Q: The target is 30S ribosomal protein S8p from Candidatus Micrarchaeota, and the starting design is a 64-residue minibinder.

Target: MVDKVADAINTIKTNERIGRVECDVPSNKLIKSILEILKSNNYIEGFEEFSVRYKKFLKIKLSNKINGIGVIKPRFTVSKSNMTKYEEMYIPSKDFGMLVISTTEGLLTNKEARAKNIGGSLIMYIY

Starting binder: QKKKIKEKIVKILDKIIRILEIISRIIIRELKEAKDPEEKAYLIKKLKKIQEYKRAVKRLKRKQ

The two are predicted to dock like this:
């Protein structure tokens, strides 16, 4: 099964590493939500949707602020009680980096999920 | 030739970027092991500064 999120994240990772100013990924509702979180947390400058024929893509403007990024498999269930375990596993510090968690209220960062006392499924990390 | 000089400059800038990446990895490793909040804050500040330098060097590389 093709993992569109993993493919998009690897594209971002590769293009950030080689120093490109932008990269394109196929458009997907979940990927758009992830990019909104990355933009809001200043990991990317932004993104724009565009079409080629009948396919939609996202043009991501890179800012070279990503030190590490990856998807988390399997999507472990997390809550306030076990969040620290995953923060220590995947990011350097809860103050340097973030986890993205799928919750009933949408995608939240680890900090947002803690503040709302809401659990969910781990999707990815970035730092 | 002008093109050869730019190629040498790009190679030097690439070396600098690699060194900054190595320093970043060392700082990240130290940050993962740090327990003291003041030490963590210091390491985060250093890491952000290294990112600034890396961005500046990458901008110079693109202008070549």
């Amino acid at each position: 099964m093709v993992d569109k999120v993993a493919d998009a994240i690897n594209t971002i990772k590769t293009n950030e590493r080689i120093g490109r100013v932008e990269c394109d990924v196929p458009s997907n509702k979940l990927i758009k939500s992830i990019l909104e979180i990355l933009k809001s947390n200043n990991y990317i400058e932004g993104f724009e949707e565009f079409s080629v024929r009948y396919k939609k893509f996202l043009k991501i403007k890179l800012s070279n602020k990503i030190n590490g990024i990856g998807v988390i498999k399997p999507r472990f269930t997390v809550s306030k009680s076990n969040m620290t375990k995953y923060e220590e596993m995947y990011i350097p510090s809860k103050d340097f980096g973030m986890l993205v968690i799928s919750t009933t209220e949408g995608l939240l960062t680890n900090k947002e999920a803690r503040a709302k006392n809401i659990g969910g499924s781990l999707i990815m990390y970035i730092y | 030739q002008k093109k050869k000089i730019k190629e040498k400059i790009v190679k030097i800038l690439d070396k600098i970027i690699r060194i900054l990446e190595i320093i970043s990895r060392i700082i990240i490793r130290e940050l993962k092991e740090a327990k003291d909040p003041e030490e963590k804050a210091y390491l985060i500040k250093k890491l952000k500064k290294i990112q600034e330098y890396k961005r500046a060097v990458k901008r110079l590389k693109r202008k070549q």

How does the binder sit?

A: It lays two helices against the target. From helix 1, Ile28, Leu31 and Lys32 gather around target Pro92. From helix 2, Ile44 and Leu47 meet target Phe96, while Gln51, Arg55 and Lys58 follow the target loop holding Asn64 and Lys65. All structures and outcomes here are computed, not measured.

Q: What happens with the binder substitutions Q51F and K61R?

A: Gln51 hydrogen-bonds to the backbone of target Lys65, and Lys61, further along helix 2, has no steady partner. Computed binding goes up sharply, making this candidate the running best. Phe51 lies against target Asn67, Phe96 and Tyr127, and Arg61 bonds to the backbone of target Ile18. Binder Glu21 also gains a salt bridge with target Arg17. A ring plausibly suits the aromatic patch, though either substitution could contribute.

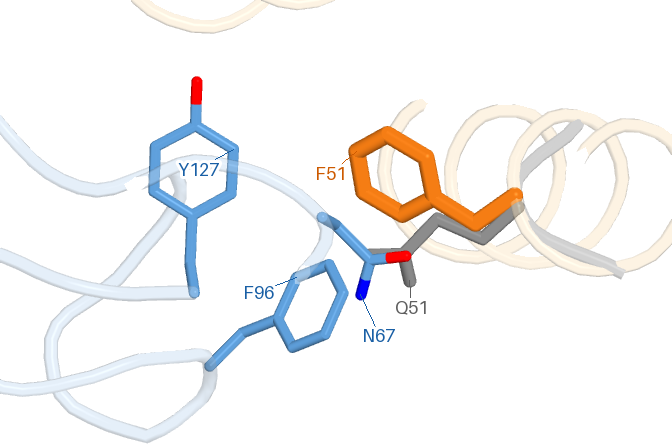
Q51F beside target Asn67, Phe96 and Tyr127, with the old side chain gray, the new one orange and target residues blue. In every panel, a dashed line is a polar contact in that particular model; the text follows the consensus of the predictions, so the two can differ.

Q: What about L31G, R55M and R61Y?

A: Leu31 rests on target Pro92, Arg55 hydrogen-bonds to target Asn64 and Asn67, and Arg61 holds target Ile18. The candidate underperforms in silico. Gly31 loses its contact, Met55 drops the Asn67 bond, and Tyr61 touches Ile18 without bonding. Lost packing, lost hydrogen bonds and glycine's flexibility may all matter.

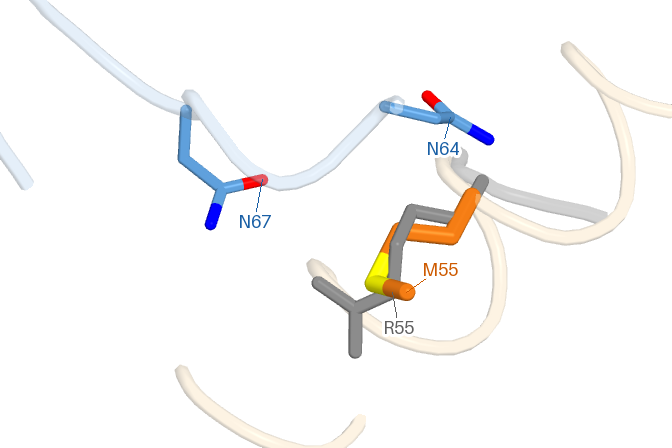
R55M with target Asn64 and Asn67.

Q: And K32H, P37K and K48F?

A: Lys32 bonds to the backbone of target Met89. In helix 2, Pro37 has no lasting contact and Lys48 leans on target Phe96. The set is predicted to be damaging. His32 bonds to the backbone of target Glu88 and Ile91, Lys37 stays free and Phe48 keeps Phe96, while binder Arg55 loses its backbone bond to target Asn64. The contacts single out no culprit.

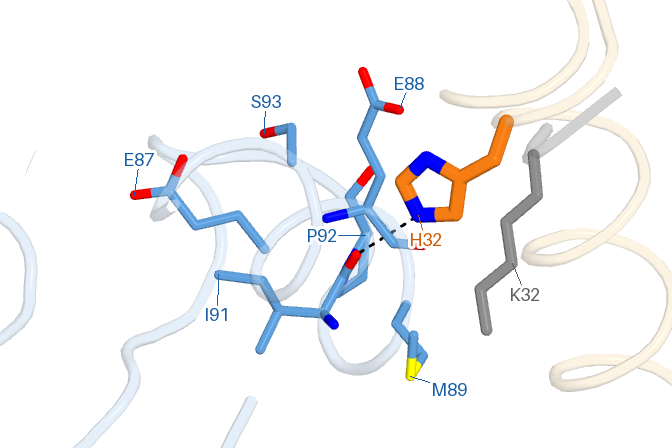
K32H near target Glu88, Met89, Ile91 and Pro92.

Q: How do I28T and K58E fare?

A: Ile28 touches target Tyr127, while Lys58 hydrogen-bonds to the target's Asn64 and Glu16 backbone. Computed binding goes down. The binder shifts, Thr28 meets target Pro92 instead, and Glu58 finds no partner. A negative charge may be unwelcome near Glu16, although the smaller, polar threonine could also cost something.

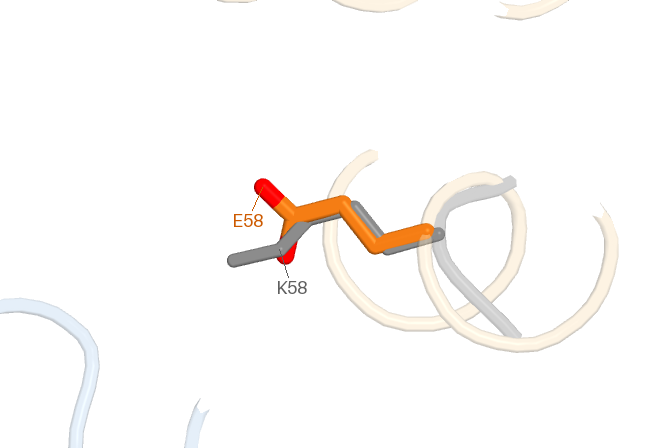
K58E, with the old binder laid onto the new pose.

Q: What does K58R do alone?

A: Besides making those hydrogen bonds, Lys58 lies against target Arg17. The substitution is predicted to be tolerated, with no real change, so the running best stands. Arg58 keeps target Asn64, forms a salt bridge with target Glu16 and bonds to the backbone of target Ile66, while binder Lys32 loses its bond to target Met89. New contacts need not bring a net gain.

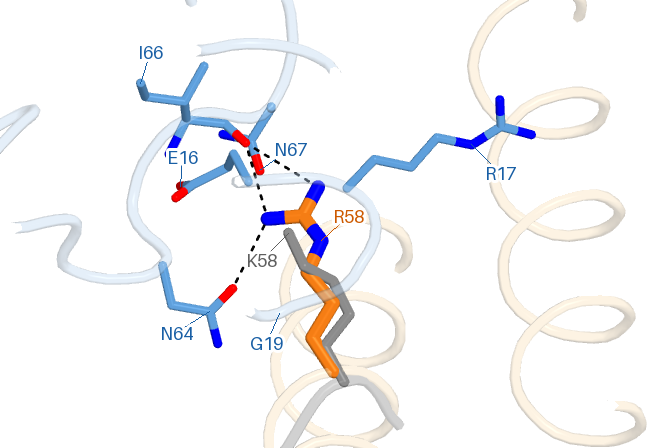
K58R among target Glu16, Arg17, Asn64 and Ile66.

Q: What if R25Q, K32H and K58R come together?

A: Arg25, in helix 1, has no steady contact, Lys32 bonds to target Met89, and Lys58 to target Glu16 and Asn64. This candidate outperforms in silico and becomes the running best. Gln25 hydrogen-bonds to target Tyr127, His32 to the backbone of target Glu88, Ile91 and Pro92, and Arg58 to target Asn64 and Ile66. These polar links may work together, but no substitution is isolated as the cause.

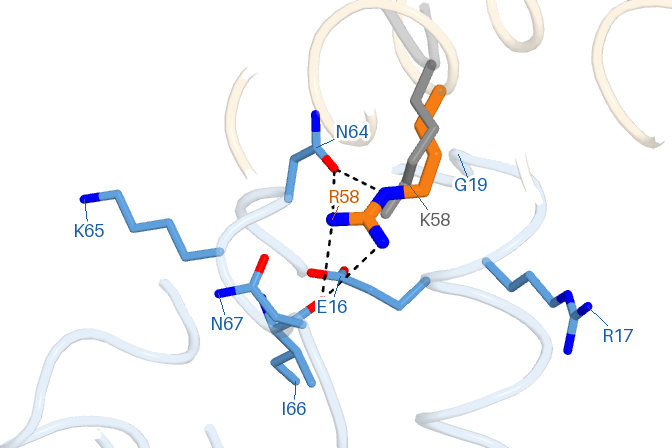
K58R with target Glu16, Arg17, Asn64 and Ile66.

Q: Building on that, what about E21N and R61K?

A: Glu21, in helix 1, pairs with target Arg17, and Arg61 rests on target Ile18. The pair is predicted to destabilize the complex. Asn21 loses the salt bridge, Lys61 only grazes Ile18, and binder Arg58 comes away from target Glu16 and Arg17. A looser hold on that target helix is the likely reason.

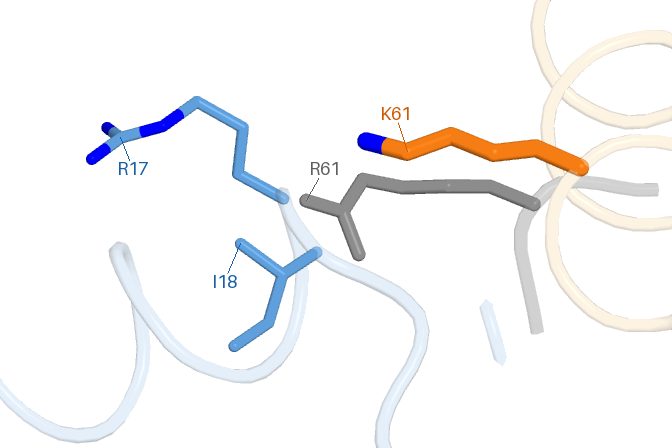
R61K beside target Arg17 and Ile18.

Q: And R18D?

A: Arg18, in helix 1, brushes the likewise positive target Arg17. Computed binding is essentially unchanged, and the substitution is not kept. Asp18 forms a salt bridge with Arg17 as binder Glu21 loses its own, apparently an even trade.

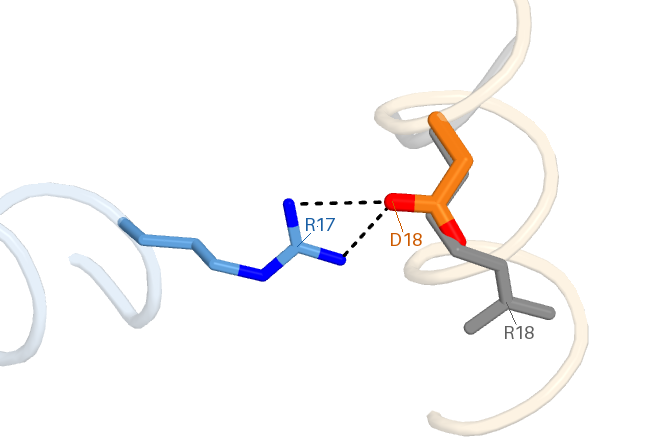
R18D next to target Arg17.

Q: What comes of R62G?

A: Arg62, near the end of helix 2, lies against target Gly19 and Val21. The substitution is predicted to be advantageous and joins the running best. Gly62 only skims target Ile18 and Gly19, so the contacts do not explain the gain.

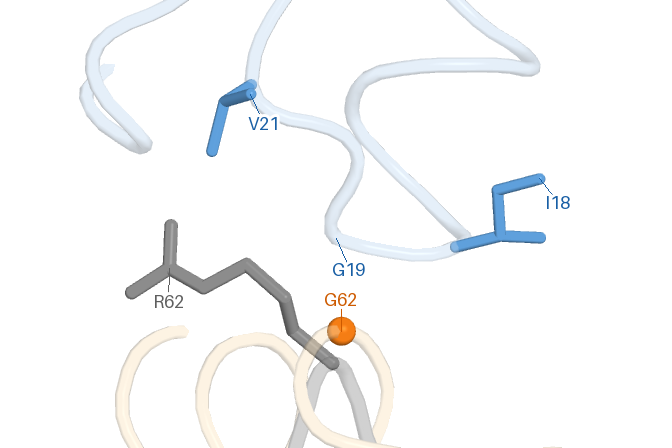
R62G near target Ile18, Gly19 and Val21.

Q: How about L31Y with H32D?

A: Leu31 sits on target Pro92, and His32 bonds to the target backbone at Glu88, Ile91 and Pro92. Computed binding goes down steeply. No reliable placement emerges, so new contacts cannot be read. Tyrosine may crowd the loop, and aspartate would probably face backbone carbonyls and Glu88 with a negative charge and no side-chain donor.

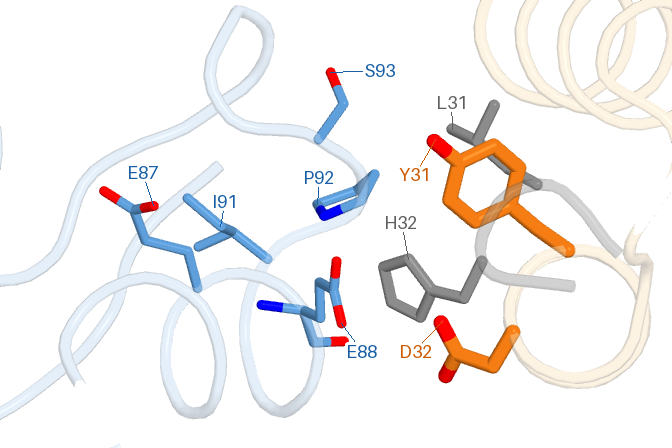
H32D and L31Y with target Glu88, Ile91 and Pro92.

Q: What about E7R, E21Q, I44M and K54R?

A: Glu7, in helix 1, has no regular partner, and Glu21 pairs with target Arg17. In helix 2, Ile44 grazes target Phe96 and Lys54 bonds to the backbone of target Asn67. The set is predicted to stabilize the complex, and all four carry forward. Met44 settles on Phe96, Arg7 stays free, and Gln21 and Arg54 make only faint contacts. Binder His32 adds packing on target Pro92, and binder Arg18 no longer brings its like charge close to Arg17. Better packing or less repulsion could be responsible, and the Glu21 salt bridge appears dispensable here.

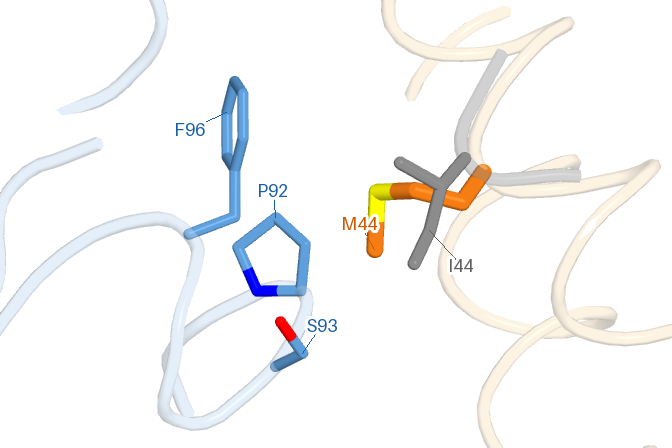
I44M beside target Pro92, Ser93 and Phe96.

Q: What does I17A do?

A: Ile17, in helix 1, only just reaches target Arg17. The candidate underperforms in silico. Ala17 loses that touch, and binder Arg55 gives up its bond to target Asn67, whose backbone binder Arg54 now engages. Isoleucine may help position the helices, since its direct contact explains little.

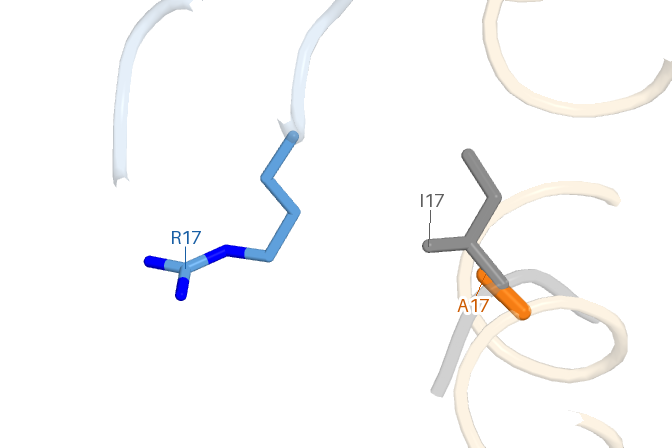
I17A near target Arg17.

Q: And I28L, L31V and F51W?

A: Ile28 covers target Pro92 and Tyr127, Leu31 shares Pro92, and Phe51 meets target Asn67, Phe96 and Tyr127. The combination is predicted to be damaging. Leu28 and Trp51 keep the same partners, but Val31 hardly reaches Pro92, which also loses its bond with binder His32 and its contact with binder Leu47. All three remain hydrophobic, so shape probably matters too.

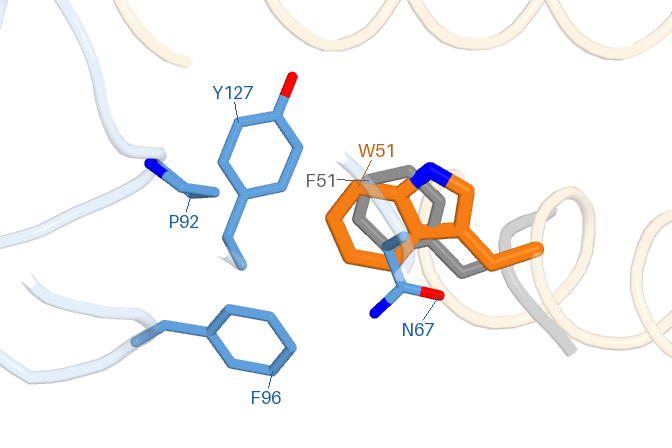
F51W among target Asn67, Pro92, Phe96 and Tyr127.

Q: How do H32N and R61E fare?

A: His32 bonds and packs around target Glu88 and Pro92, and Arg61 lies on target Ile18. The pair is predicted to destabilize the complex severely, leaving no trustworthy arrangement. Asparagine may not reproduce the histidine ring's fit, and glutamate reverses a charge near the helix bearing target Glu16. Their effects cannot be separated.

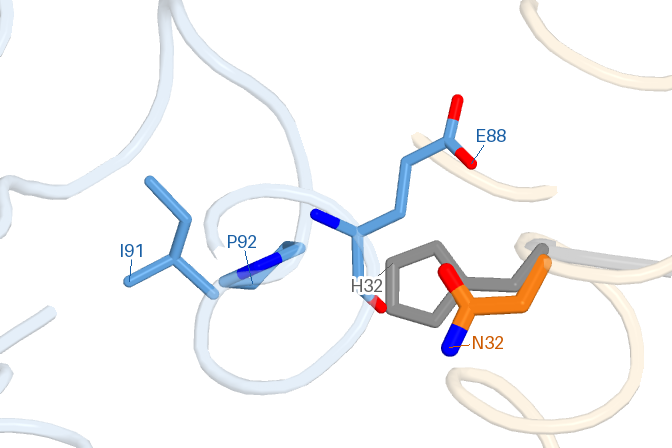
H32N laid onto the earlier pose, with target Glu88, Ile91 and Pro92.

Q: What about R54M alone?

A: Arg54 lightly touches target Arg17 and Asn67. Computed binding goes down. Met54 has no steady contact, and binder Arg55 loses its bond to Asn67. A long, positive side chain here, whether lysine or arginine, may support the nearby polar network.

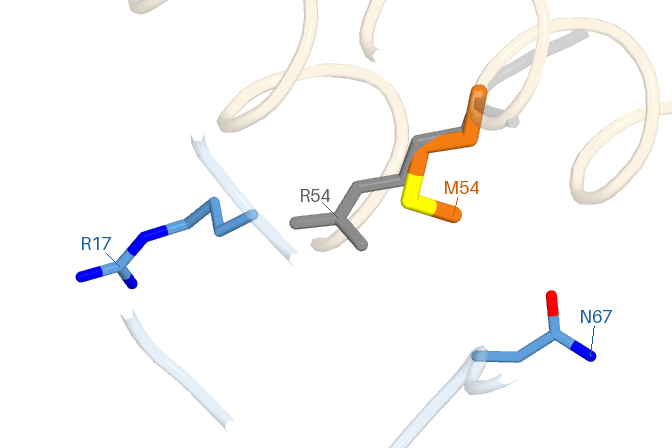
R54M beside target Arg17 and Asn67.

Q: What happens with I17G, L47V and R58K?

A: Ile17 brushes target Arg17, Leu47 rests on target Pro92, and Arg58 links target Glu16, Asn64 and Ile66. The candidate underperforms in silico by a wide margin. Gly17 and Val47 lose contact, and Lys58 keeps Arg17 and Asn64 but not Glu16 or Ile66. Since lysine and arginine come out about even at 58 earlier, suspicion leans toward glycine and valine, both smaller and poorer helix formers than what they replace.

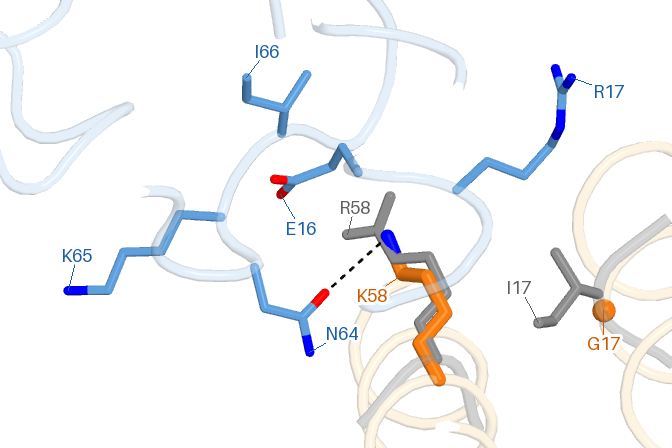
R58K and I17G with target Glu16, Arg17, Asn64 and Ile66.

Q: And H32N, R55D, R58K and R61A?

A: His32 holds the target backbone around Pro92. The three arginines engage the target at Asn64 and Asn67, at Glu16 and Ile66, and at Ile18, respectively. The set is predicted to be highly damaging, and the binder's position becomes uncertain. Changing so many polar contacts probably undermines both ends of the interface.

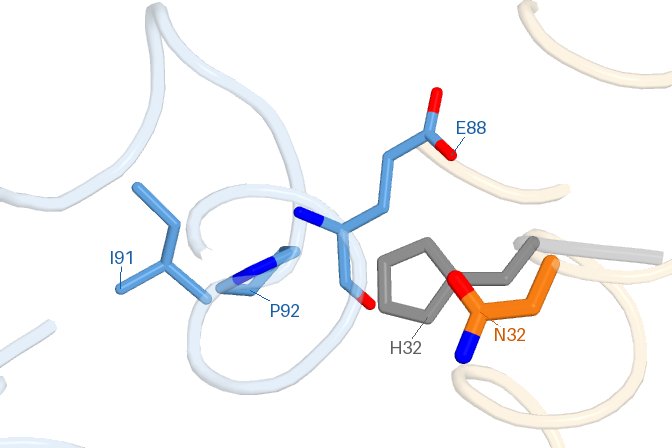
H32N overlaid on the earlier pose, near target Glu88, Ile91 and Pro92.

Q: What does F51A do?

A: Phe51 nestles against target Asn67, Phe96 and Tyr127. Computed binding goes down drastically, with no dependable pose. This lone substitution isolates the position, and a methyl group presumably cannot fill the space the ring leaves.

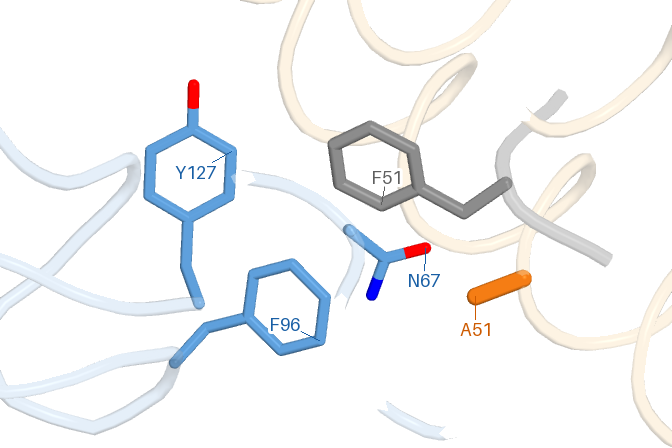
F51A with target Asn67, Phe96 and Tyr127.

Q: Which design is best overall?

A: It carries E7R, E21Q, R25Q, K32H, I44M, Q51F, K54R, K58R, K61R and R62G. It far outperforms the start in silico, and its interface is confidently predicted.

Final binder: QKKKIKRKIVKILDKIIRILQIISQIIIRELHEAKDPEEKAYLMKKLKKIFEYRRAVRRLRGKQ

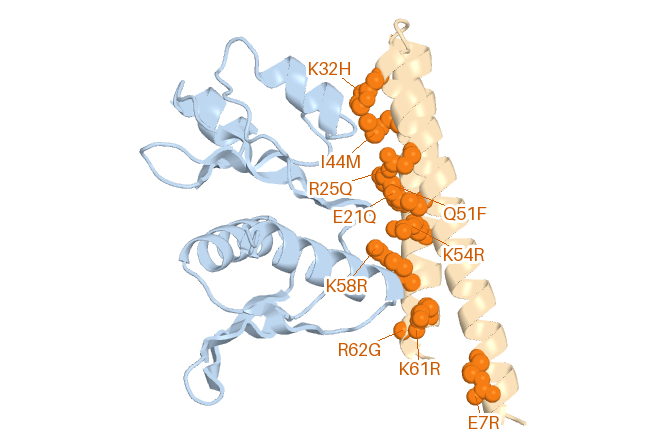
The final complex, with the target pale blue, the binder pale orange and side chains that differ from the start as orange spheres.

Q: What does this target want from a binder?

A: The predictions favor a closely fitted hydrophobic center. Binder Phe51, against target Phe96 and Tyr127, has the clearest support. Around it, binder Ile28, Leu31 and Leu47 cover target Pro92, while binder Met44 and Lys48 lean on Phe96.

They also favor hydrogen-bond donors on either side, though mostly on evidence from combined substitutions: binder Gln25 for target Tyr127, binder His32 for the target backbone near Pro92, and binder Arg55 and Arg58 for the target's Asn64 to Asn67 stretch and Glu16. Arginine also suits binder positions 54 and 61, isoleucine does better than alanine at 17, and glycine does better than arginine at 62.

The predictions argue against removing the ring at 51 or placing methionine at 54. With less certainty about each position, they also disfavor shortening the side chains at 31 and 47 and putting acidic residues at 32, 55, 58 or 61.